# Nanobody mutations against bacterial MsrA

The target was the bacterial peptide methionine sulfoxide reductase MsrA.

Target sequence: MWKVCGSSSIKYKSKSFFRLLSLILLWATAFCPQAQSGQANVAYFAGGCFWCTEAVFQQAPGVTSVVSGYMQKAETVQVTFDPAKTSYDKLLNLFWRAHDPTEVDAQGPDTGKQYRSAVFFVDEQQHVAAEKSKAQAQKSYSKPIATEITRAGSFRPAPENHQNFCRKNPNNPYVRQIIEPKLKKLGLKKP

Starting nanobody, numbered sequentially along the chain: EVKLVESGGGLVQPGGSLRLSCAASGSTKIIFDMGWYRQTPGKQRDLVADIKVRGYTNYGDSVKGRFTISRDNTKNTVYLQMNSLKPEDTAVYYCYGKFGRGPKYWGQGTQVTVSS

Predicted starting complex, target first:
């Protein structure tokens, strides 16, 4: 059956040895690969006004949901993605291009700590990926990247009137004057 | 080039109400911060209230609960509903606007007089 595993053929309590190995294997597969396979495919990004960040990530390949909200007083989007179609690293690459990460407590004309650049990681794999991605992105900026990389806290969804804002409000001057030019610069469609 | 024009000031008795309006003209650019300061002779301008394009509001302590600021972003217009007016609210009320980072633009002011 399993061939493998246990095949280290050490002859001793043979029946007990097989049963022990089988139990260990079953436990390992139940604990390790399936429970920890990383089905937590959620990323949290703060890159200024979440109307902008929402509009950008809603057009990213492999993204299945974007929710605008707040984390640690920053305007933040919760991005759910399909790991068969994209990756956290690809979302990070889009994140750096989608805003100016060198601004402190501001993004363009929006000033205040709620508009700061941040990546909120949900596990150590995201933490390591975010740090490496930041270091690589820094090569494109003469000023230091100010993005905060810290563990995710509680996410509070914004009221419904903030969700899908660009689609619901195509004539809003903020959408037309701030968001549409950003989308165009990124090669994305108008909402 | 941006011009801010206040309206709605006047004379009112204590306990009365007034609604100030301030419209921006001379630019189609959205104004990110809009609001009101007030000034009595010989003193600096004090914040009354402000509102950001995203709807965040801030109020001076002496007007909280009595005044309400709002805005219409499609008209670049800010409103101040002033209720339960007191003689201490007597001042010139100045509208301001700000396009994000940079200087404030000021209106010419409108007189509010609360007198018994």
């Amino acid at each position: 059956m399993w061939k493998v595993c246990g095949s280290s053929s050490i002859k001793y309590k043979s029946k007990s040895f097989f049963r022990l190995l089988s139990l260990i294997l079953l436990w390992a597969t139940a604990f390790c690969p399936q429970a920890q396979s990383g089905q937590a495919n959620v990323a949290y990004f703060a890159g200024g006004c979440f109307w902008c960040t929402e509009a950008v990530f809603q057009q990213a390949p492999g993204v299945t949901s974007v929710v605008s909200g707040y984390m640690q007083k920053a305007e933040t989007v919760q991005v759910t993605f399909d790991p068969a179609k994209t990756s956290y690293d690809k979302l990070l690459n889009l994140f750096w291009r989608a805003h100016d990460p060198t601004e402190v407590d501001a993004q363009g004309p929006d000033t205040g700590k709620q508009y700061r650049s941040a990546v909120f990681f949900v596990d150590e794999q995201q933490h390591v990926a975010a740090e490496k991605s930041k270091a690589q992105a820094q090569k494109s900026y003469s000023k230091p990247i100010a993005t905060e990389i810290t563990r995710a806290g509680s996410f509070r969804p914004a009221p419904e009137n903030h969700q899908n804002f660009c689609r619901k409000n195509p004539n809003n001057p903020y959408v037309r004057q701030i968001i549409e030019p950003k989308l165009k610069k990124l090669g994305l469609k108008k909402p | 080039e941006v011009k801010l024009v206040e309206s709605g000031g006047g004379l009112v008795q204590p306990g009365g109400s007034l609604r100030l309006s301030c419209a921006a003209s001379g630019s189609t650019k959205i104004i990110f911060d809009m609001g009101w300061y007030r000034q009595t002779p010989g003193k600096q301008r004090d914040l009354v209230a402000d509102i950001k394009v995203r709807g965040y509001t801030n109020y001076g302590d002496s007007v909280k609960g009595r005044f309400t600021i709002s805005r219409d972003n499609t008209k670049n217009t800010v409103y101040l509903q002033m209720n339960s007016l007191k003689p201490e609210d007597t001042a010139v009320y100045y509208c301001y606007g700000k396009f994000g980072r940079g200087p404030k633009y000021w209106g010419q002011g409108t007189q509010v007089t609360v007198s018994s």

All structures and binding effects described here were predicted by computation, and none was measured in a laboratory.

## 1. T28I + R101T

In the starting nanobody, T28 of CDR1 formed a backbone hydrogen bond with target Q177, and R101 of CDR3 formed a salt bridge with target E103. With both replaced, the design was predicted to bind worse, and the starting sequence remained the parent.

The variant could not be placed reliably on the target. Threonine is short and uncharged, so losing the salt bridge was a plausible cause, although the round did not separate this from the effect of isoleucine at position 28.

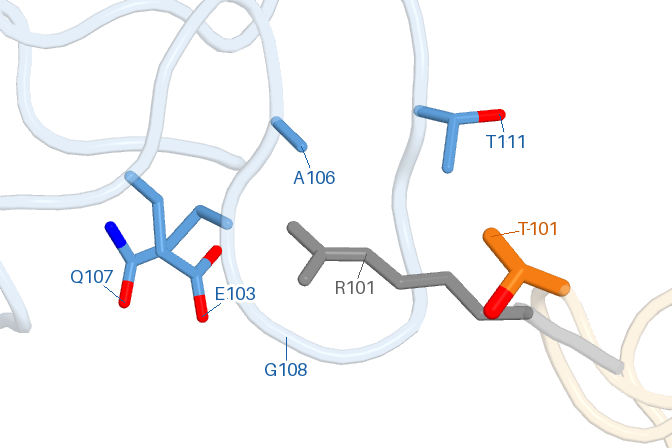
R101T near target E103, A106, Q107, G108 and T111, with the old side chain in gray, the new one in orange and target residues in blue. Only one of the repeated predictions is pictured each time, with dashes for its possible hydrogen bonds; a bond that most other predictions lack is treated as absent in the text.

## 2. K29R + F99Y

Binder K29, in CDR1, only grazed target Q177, while F99, in CDR3, had no consistent contact with the target. Predicted affinity rose, and the double mutant became the parent.

R29 still just brushed Q177, and Y99 came into marginal contact with target P109. Both mutations were conservative, one keeping a positive charge and the other an aromatic ring. Such faint contacts did not explain the gain, and neither mutation could be credited alone.

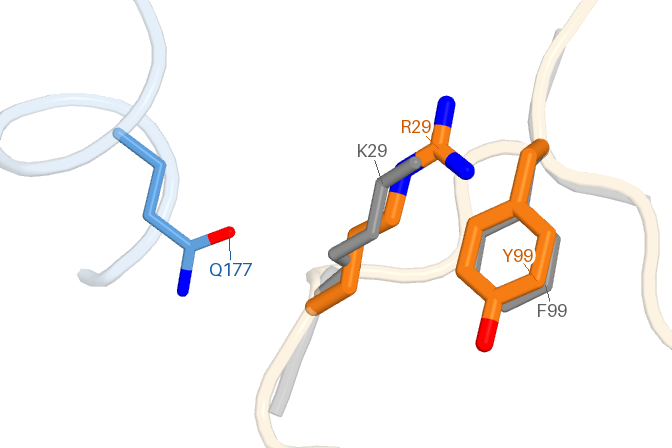
K29R + F99Y, shown with target Q177.

## 3. F32R + R54Y

F32 of CDR1 lay against target P109, D110, Y174 and I178. R54 of CDR2 rested on target C49 and W51 and paired with the charge of E75. The variant was predicted to bind far worse than the parent and was discarded.

No dependable binding pose emerged. One mutation brought a charge to a largely nonpolar patch, while the other exchanged a flexible, charged side chain for a bulky ring. Either could have disrupted the fit.

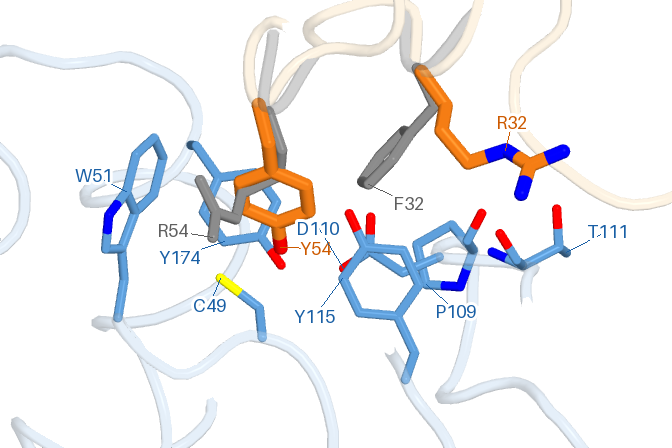
F32R + R54Y overlaid on the parent's pose, near target C49, W51, P109, D110, Y115 and Y174.

## 4. F32H

This round changed only binder F32, whose ring sat among target P109, D110, Y174 and I178. Predicted affinity fell, so the parent kept its phenylalanine.

H32 retained the contact with P109 but lost the others. Histidine is also aromatic, but it is smaller and more polar, and it was probably a poorer partner for the nonpolar surfaces of proline, tyrosine and isoleucine.

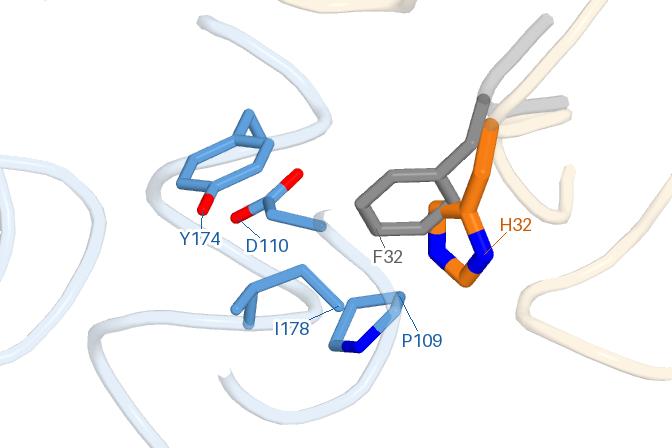
F32H beside target P109, D110, Y174 and I178.

## 5. K52S

K52, in CDR2 of the binder, made only glancing contact with target T111. The serine variant was predicted to bind better and was adopted as the parent.

S52 had no lasting contact of its own, but nearby binder R54 now also lay against target Y174. Removing a long, charged side chain that contributed little may have let CDR2 settle more closely, suggesting an indirect benefit.

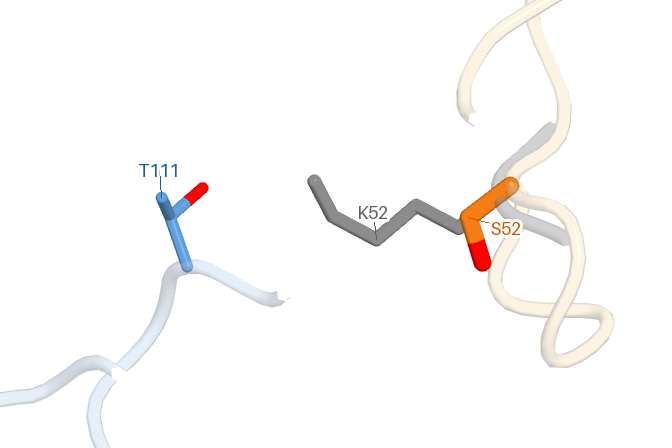
K52S, shown with target T111.

## 6. R101S

Binder R101, the salt-bridge partner of target E103, was this time mutated alone. The result was a large fall in predicted affinity, and arginine was retained.

S101 made no persistent contact with the target. Serine has neither the reach nor the charge to pair with the glutamate, which was the likely reason for the loss. This also supported the view that R101T had contributed to the result of round 1.

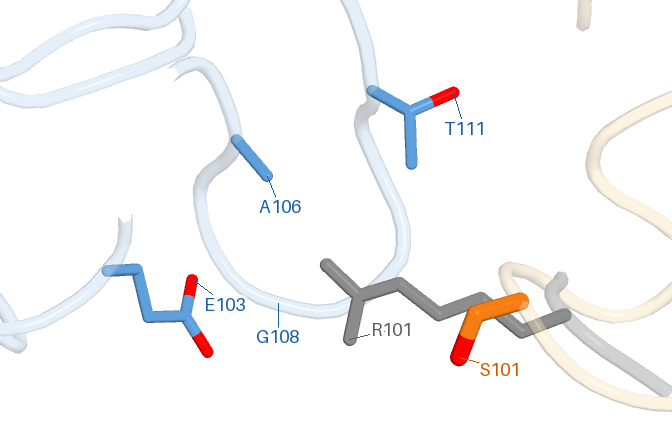
R101S near target E103, A106, G108 and T111.

## 7. R54N + Y56I

Both mutations lay in CDR2. R54 touched target C49, W51 and Y174 and formed a salt bridge with E75, while Y56 hydrogen-bonded to that same glutamate and leaned on target Q114 and Y115. Together the mutations were predicted to weaken binding greatly, and neither was kept.

The modelled complex was too uncertain for contacts to be assigned. Asparagine may have been too short to reach the surface around W51, and isoleucine has no side-chain hydrogen-bond donor. Both links to E75 were probably lost at once, but the share of each mutation was unknown.

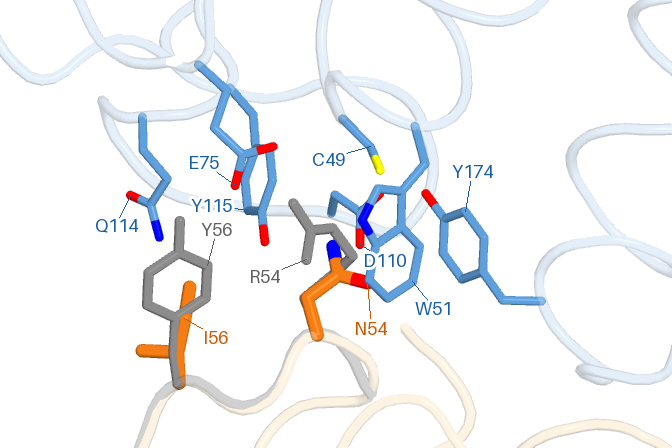
R54N + Y56I overlaid on the parent's pose, near target C49, W51, E75, Q114, Y115 and Y174.

## 8. T28D + R54Q

In the parent, the backbone of T28 bonded to target Q177, and R54 spanned target C49, W51, Y174 and E75. Predicted affinity rose with this pair, and both mutations were carried forward.

D28 preserved the backbone hydrogen bond. Q54 gave up the salt bridge and the Y174 contact but stayed against C49 and W51. It also gained contact with target Y115 and formed hydrogen bonds to D110 and Y115. A positive charge was therefore not essential at position 54. Glutamine, longer than asparagine and slimmer than tyrosine, may have placed its amide well for these partners, though D28 could also have contributed to the gain.

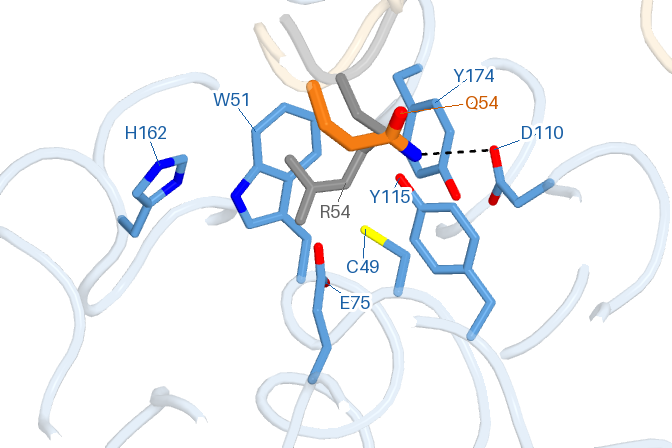
R54Q among target C49, W51, E75, D110, Y115, H162 and Y174.

## 9. G100H

Binder G100, in CDR3, lay just within reach of target P109. Histidine here was predicted to bind much worse, leaving the parent unchanged.

The variant had no well-defined position on the target. Glycine takes up little room and permits backbone angles that other residues disfavor, so histidine may have crowded the target loop around P109 or distorted CDR3.

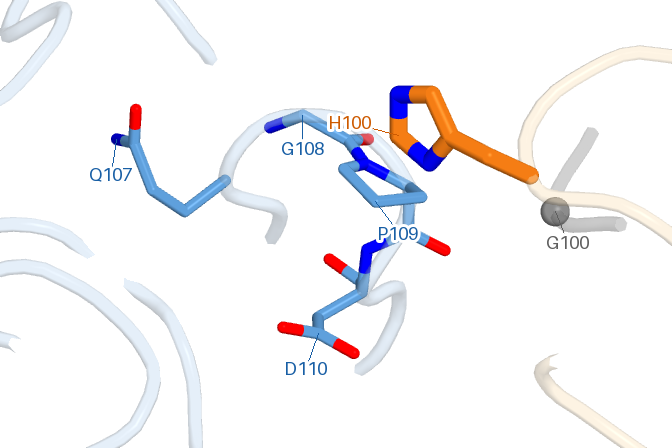
G100H overlaid on the parent's pose, beside target Q107, G108, P109 and D110.

## 10. F32I

Binder F32 still contacted target P109, D110, Y174 and I178 when it was exchanged for isoleucine. This variant was predicted to bind better and replaced the parent.

I32 kept the contacts with P109 and Y174 and lost those with D110 and I178, while binder I30 gained contact with Y174. The compact side chain may have allowed CDR1 to close around that tyrosine. Set beside F32H, the result suggested that nonpolar character mattered more than an aromatic ring at this position.

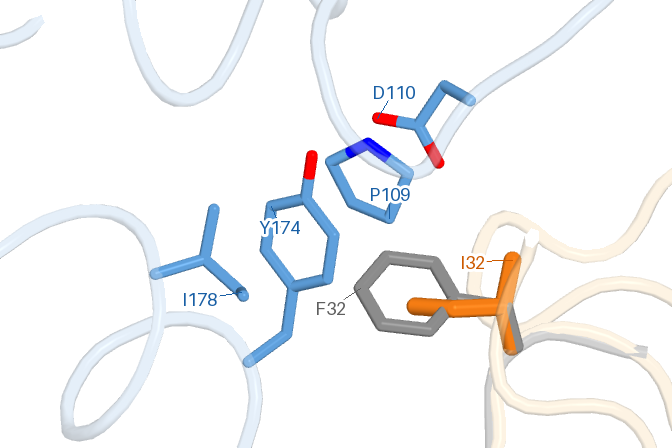
F32I beside target P109, D110, Y174 and I178.

## 11. D28T + Y56F

D28T restored the starting residue at a position whose backbone bonded to target Q177. Y56F removed the hydroxyl from a binder tyrosine that hydrogen-bonded to target E75 and lay against E75 and Q114. Predicted affinity fell, and the parent was retained.

T28 kept the backbone bond. F56 rested on E75 and Y115 without a hydrogen bond, and binder I30 lost its contact with target Y174. The missing hydroxyl was a likely cause, since phenylalanine offers no comparable donor to a carboxylate, but an effect of the reversion could not be excluded.

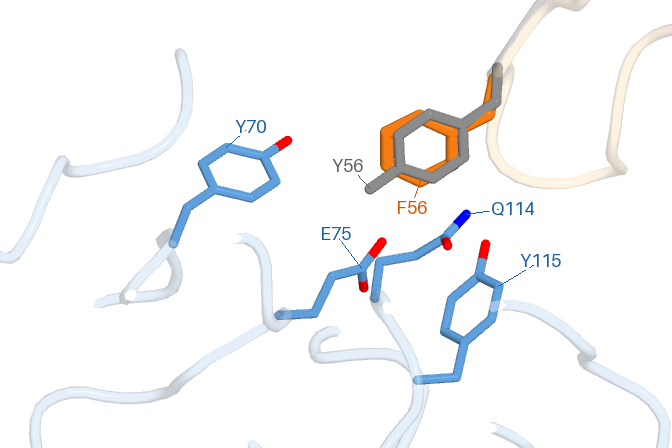
Y56F near target Y70, E75, Q114 and Y115.

## 12. G100I

Binder G100, with its slight contact to target P109, was next replaced by a branched, nonpolar residue. The design was predicted to bind far worse and was set aside.

I100 did lie against target P109 and I178, but binder I32 lost its contact with target Y174. The added bulk may have shifted CDR1 or strained the CDR3 backbone. As with histidine, a bulky side chain appeared to cost more here than any new contact could return.

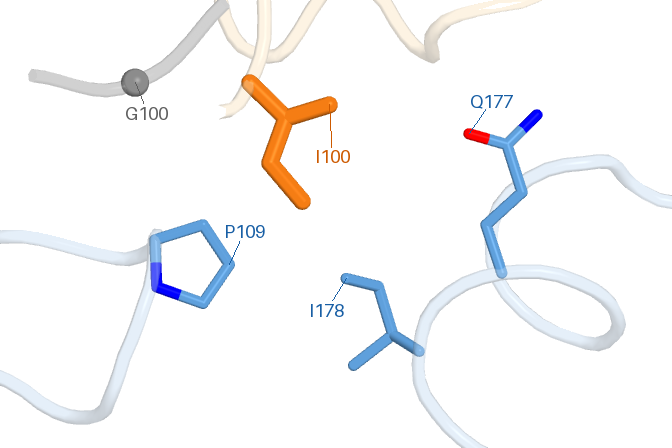
G100I near target P109, Q177 and I178, with the parent overlaid on the variant's pose.

## 13. I30Q

I30 of CDR1 nestled against P173, Y174 and Q177 on a target helix, and its backbone hydrogen-bonded to Q177. Predicted affinity dropped sharply with glutamine, so isoleucine stayed.

No trustworthy pose was obtained. Glutamine could in principle make the same backbone bond, so the loss more likely came from putting a flexible, polar side chain against the proline and tyrosine rings.

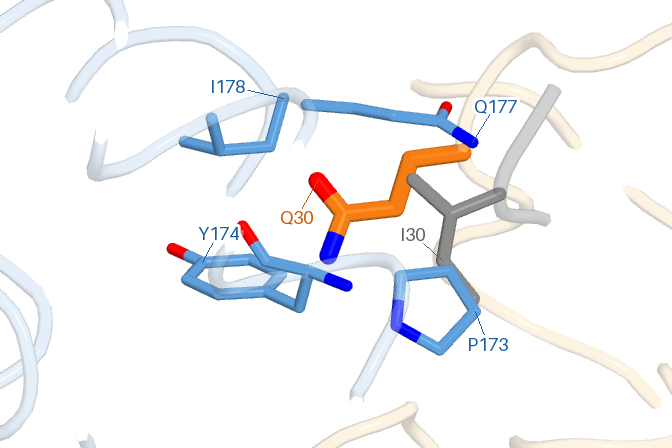
I30Q overlaid on the parent's pose, near target P173, Y174, Q177 and I178.

## 14. D28P + V53I

Binder D28 supplied a backbone hydrogen bond to target Q177, and V53 of CDR2 sat against target Y174. The double mutant was predicted to bind much worse and was not carried forward.

Its placement on the target was unresolved. Proline restricts the backbone and lacks an amide hydrogen, which may have disturbed the approach of CDR1 to Q177. Alternatively, the extra carbon of isoleucine may have crowded Y174. The two effects could not be told apart.

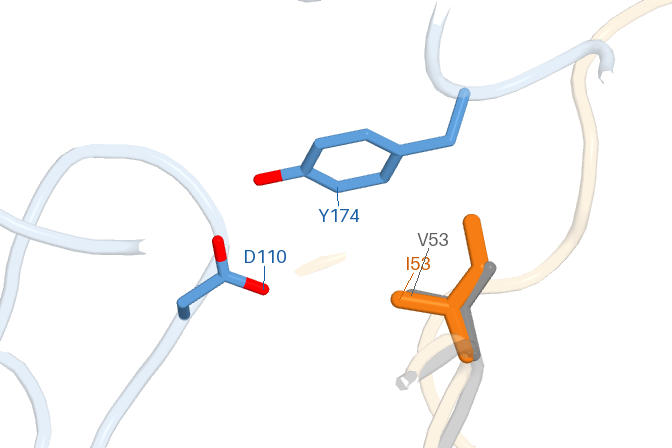
V53I overlaid on the parent's pose, beside target D110 and Y174.

## 15. R29H + Y56L

Binder R29 lightly touched target Q177, while Y56 hydrogen-bonded to target E75 and rested on E75 and Q114. Predicted affinity fell steeply, and both mutations were rejected.

H29 made the same marginal contact as arginine. L56 touched only Q114, and binder I30 again lost contact with target Y174. Losing both the ring and the hydroxyl beside E75 was the more evident explanation, although position 56 was never mutated alone.

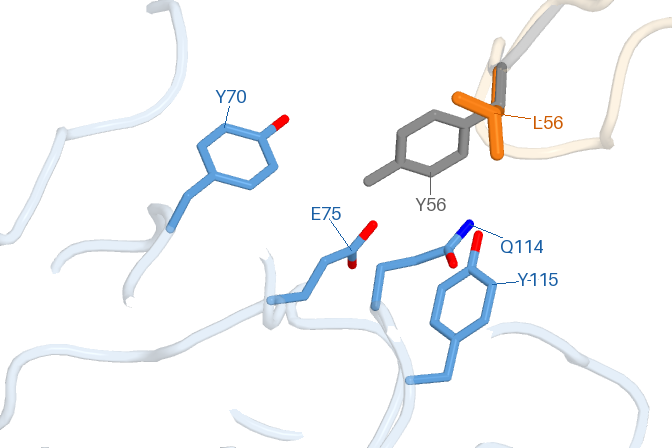
Y56L near target Y70, E75, Q114 and Y115.

## The best design and what the predictions favored

The best design came from round 10 and carried T28D + K29R + F32I + K52S + R54Q + F99Y. It was predicted to bind far better than the starting nanobody, and its interface was modelled with confidence.

Final sequence: EVKLVESGGGLVQPGGSLRLSCAASGSDRIIIDMGWYRQTPGKQRDLVADISVQGYTNYGDSVKGRFTISRDNTKNTVYLQMNSLKPEDTAVYYCYGKYGRGPKYWGQGTQVTVSS

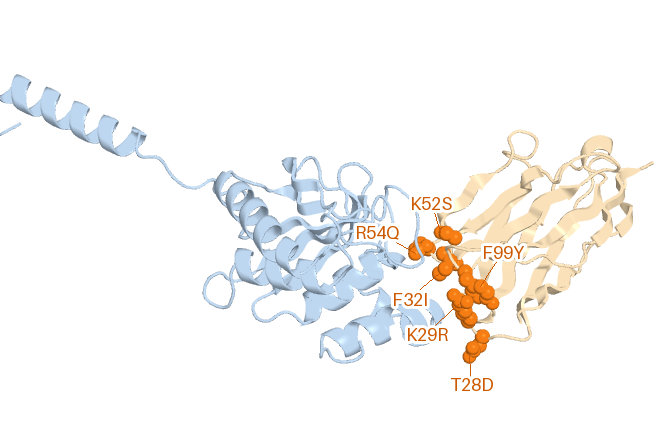
The whole final complex, with the target in pale blue, the binder in pale orange and side chains that differ from the start as orange spheres.

The predictions favored compact, nonpolar side chains around target Y174, supplied by binder I30, I32 and V53, with I30 also covering target P173 and I32 covering P109. The backbone at binder positions 28 and 30 held target Q177. In CDR2, the favored design combined a small serine at 52, a glutamine at 54 that lay against target C49 and W51 while hydrogen-bonding to D110 and Y115, and a tyrosine at 56 whose hydroxyl could bond to target E75. In CDR3, glycine was preferred at 100 and arginine at 101, although the salt bridge to target E103 was not among the final modelled contacts.

The clearest changes to avoid were polar residues at binder positions 30 and 32, bulk at 100, and a short, neutral residue at 101. Replacing Y56, introducing proline at 28 and enlarging V53 also accompanied weaker predicted binding, but each was tested only alongside another mutation.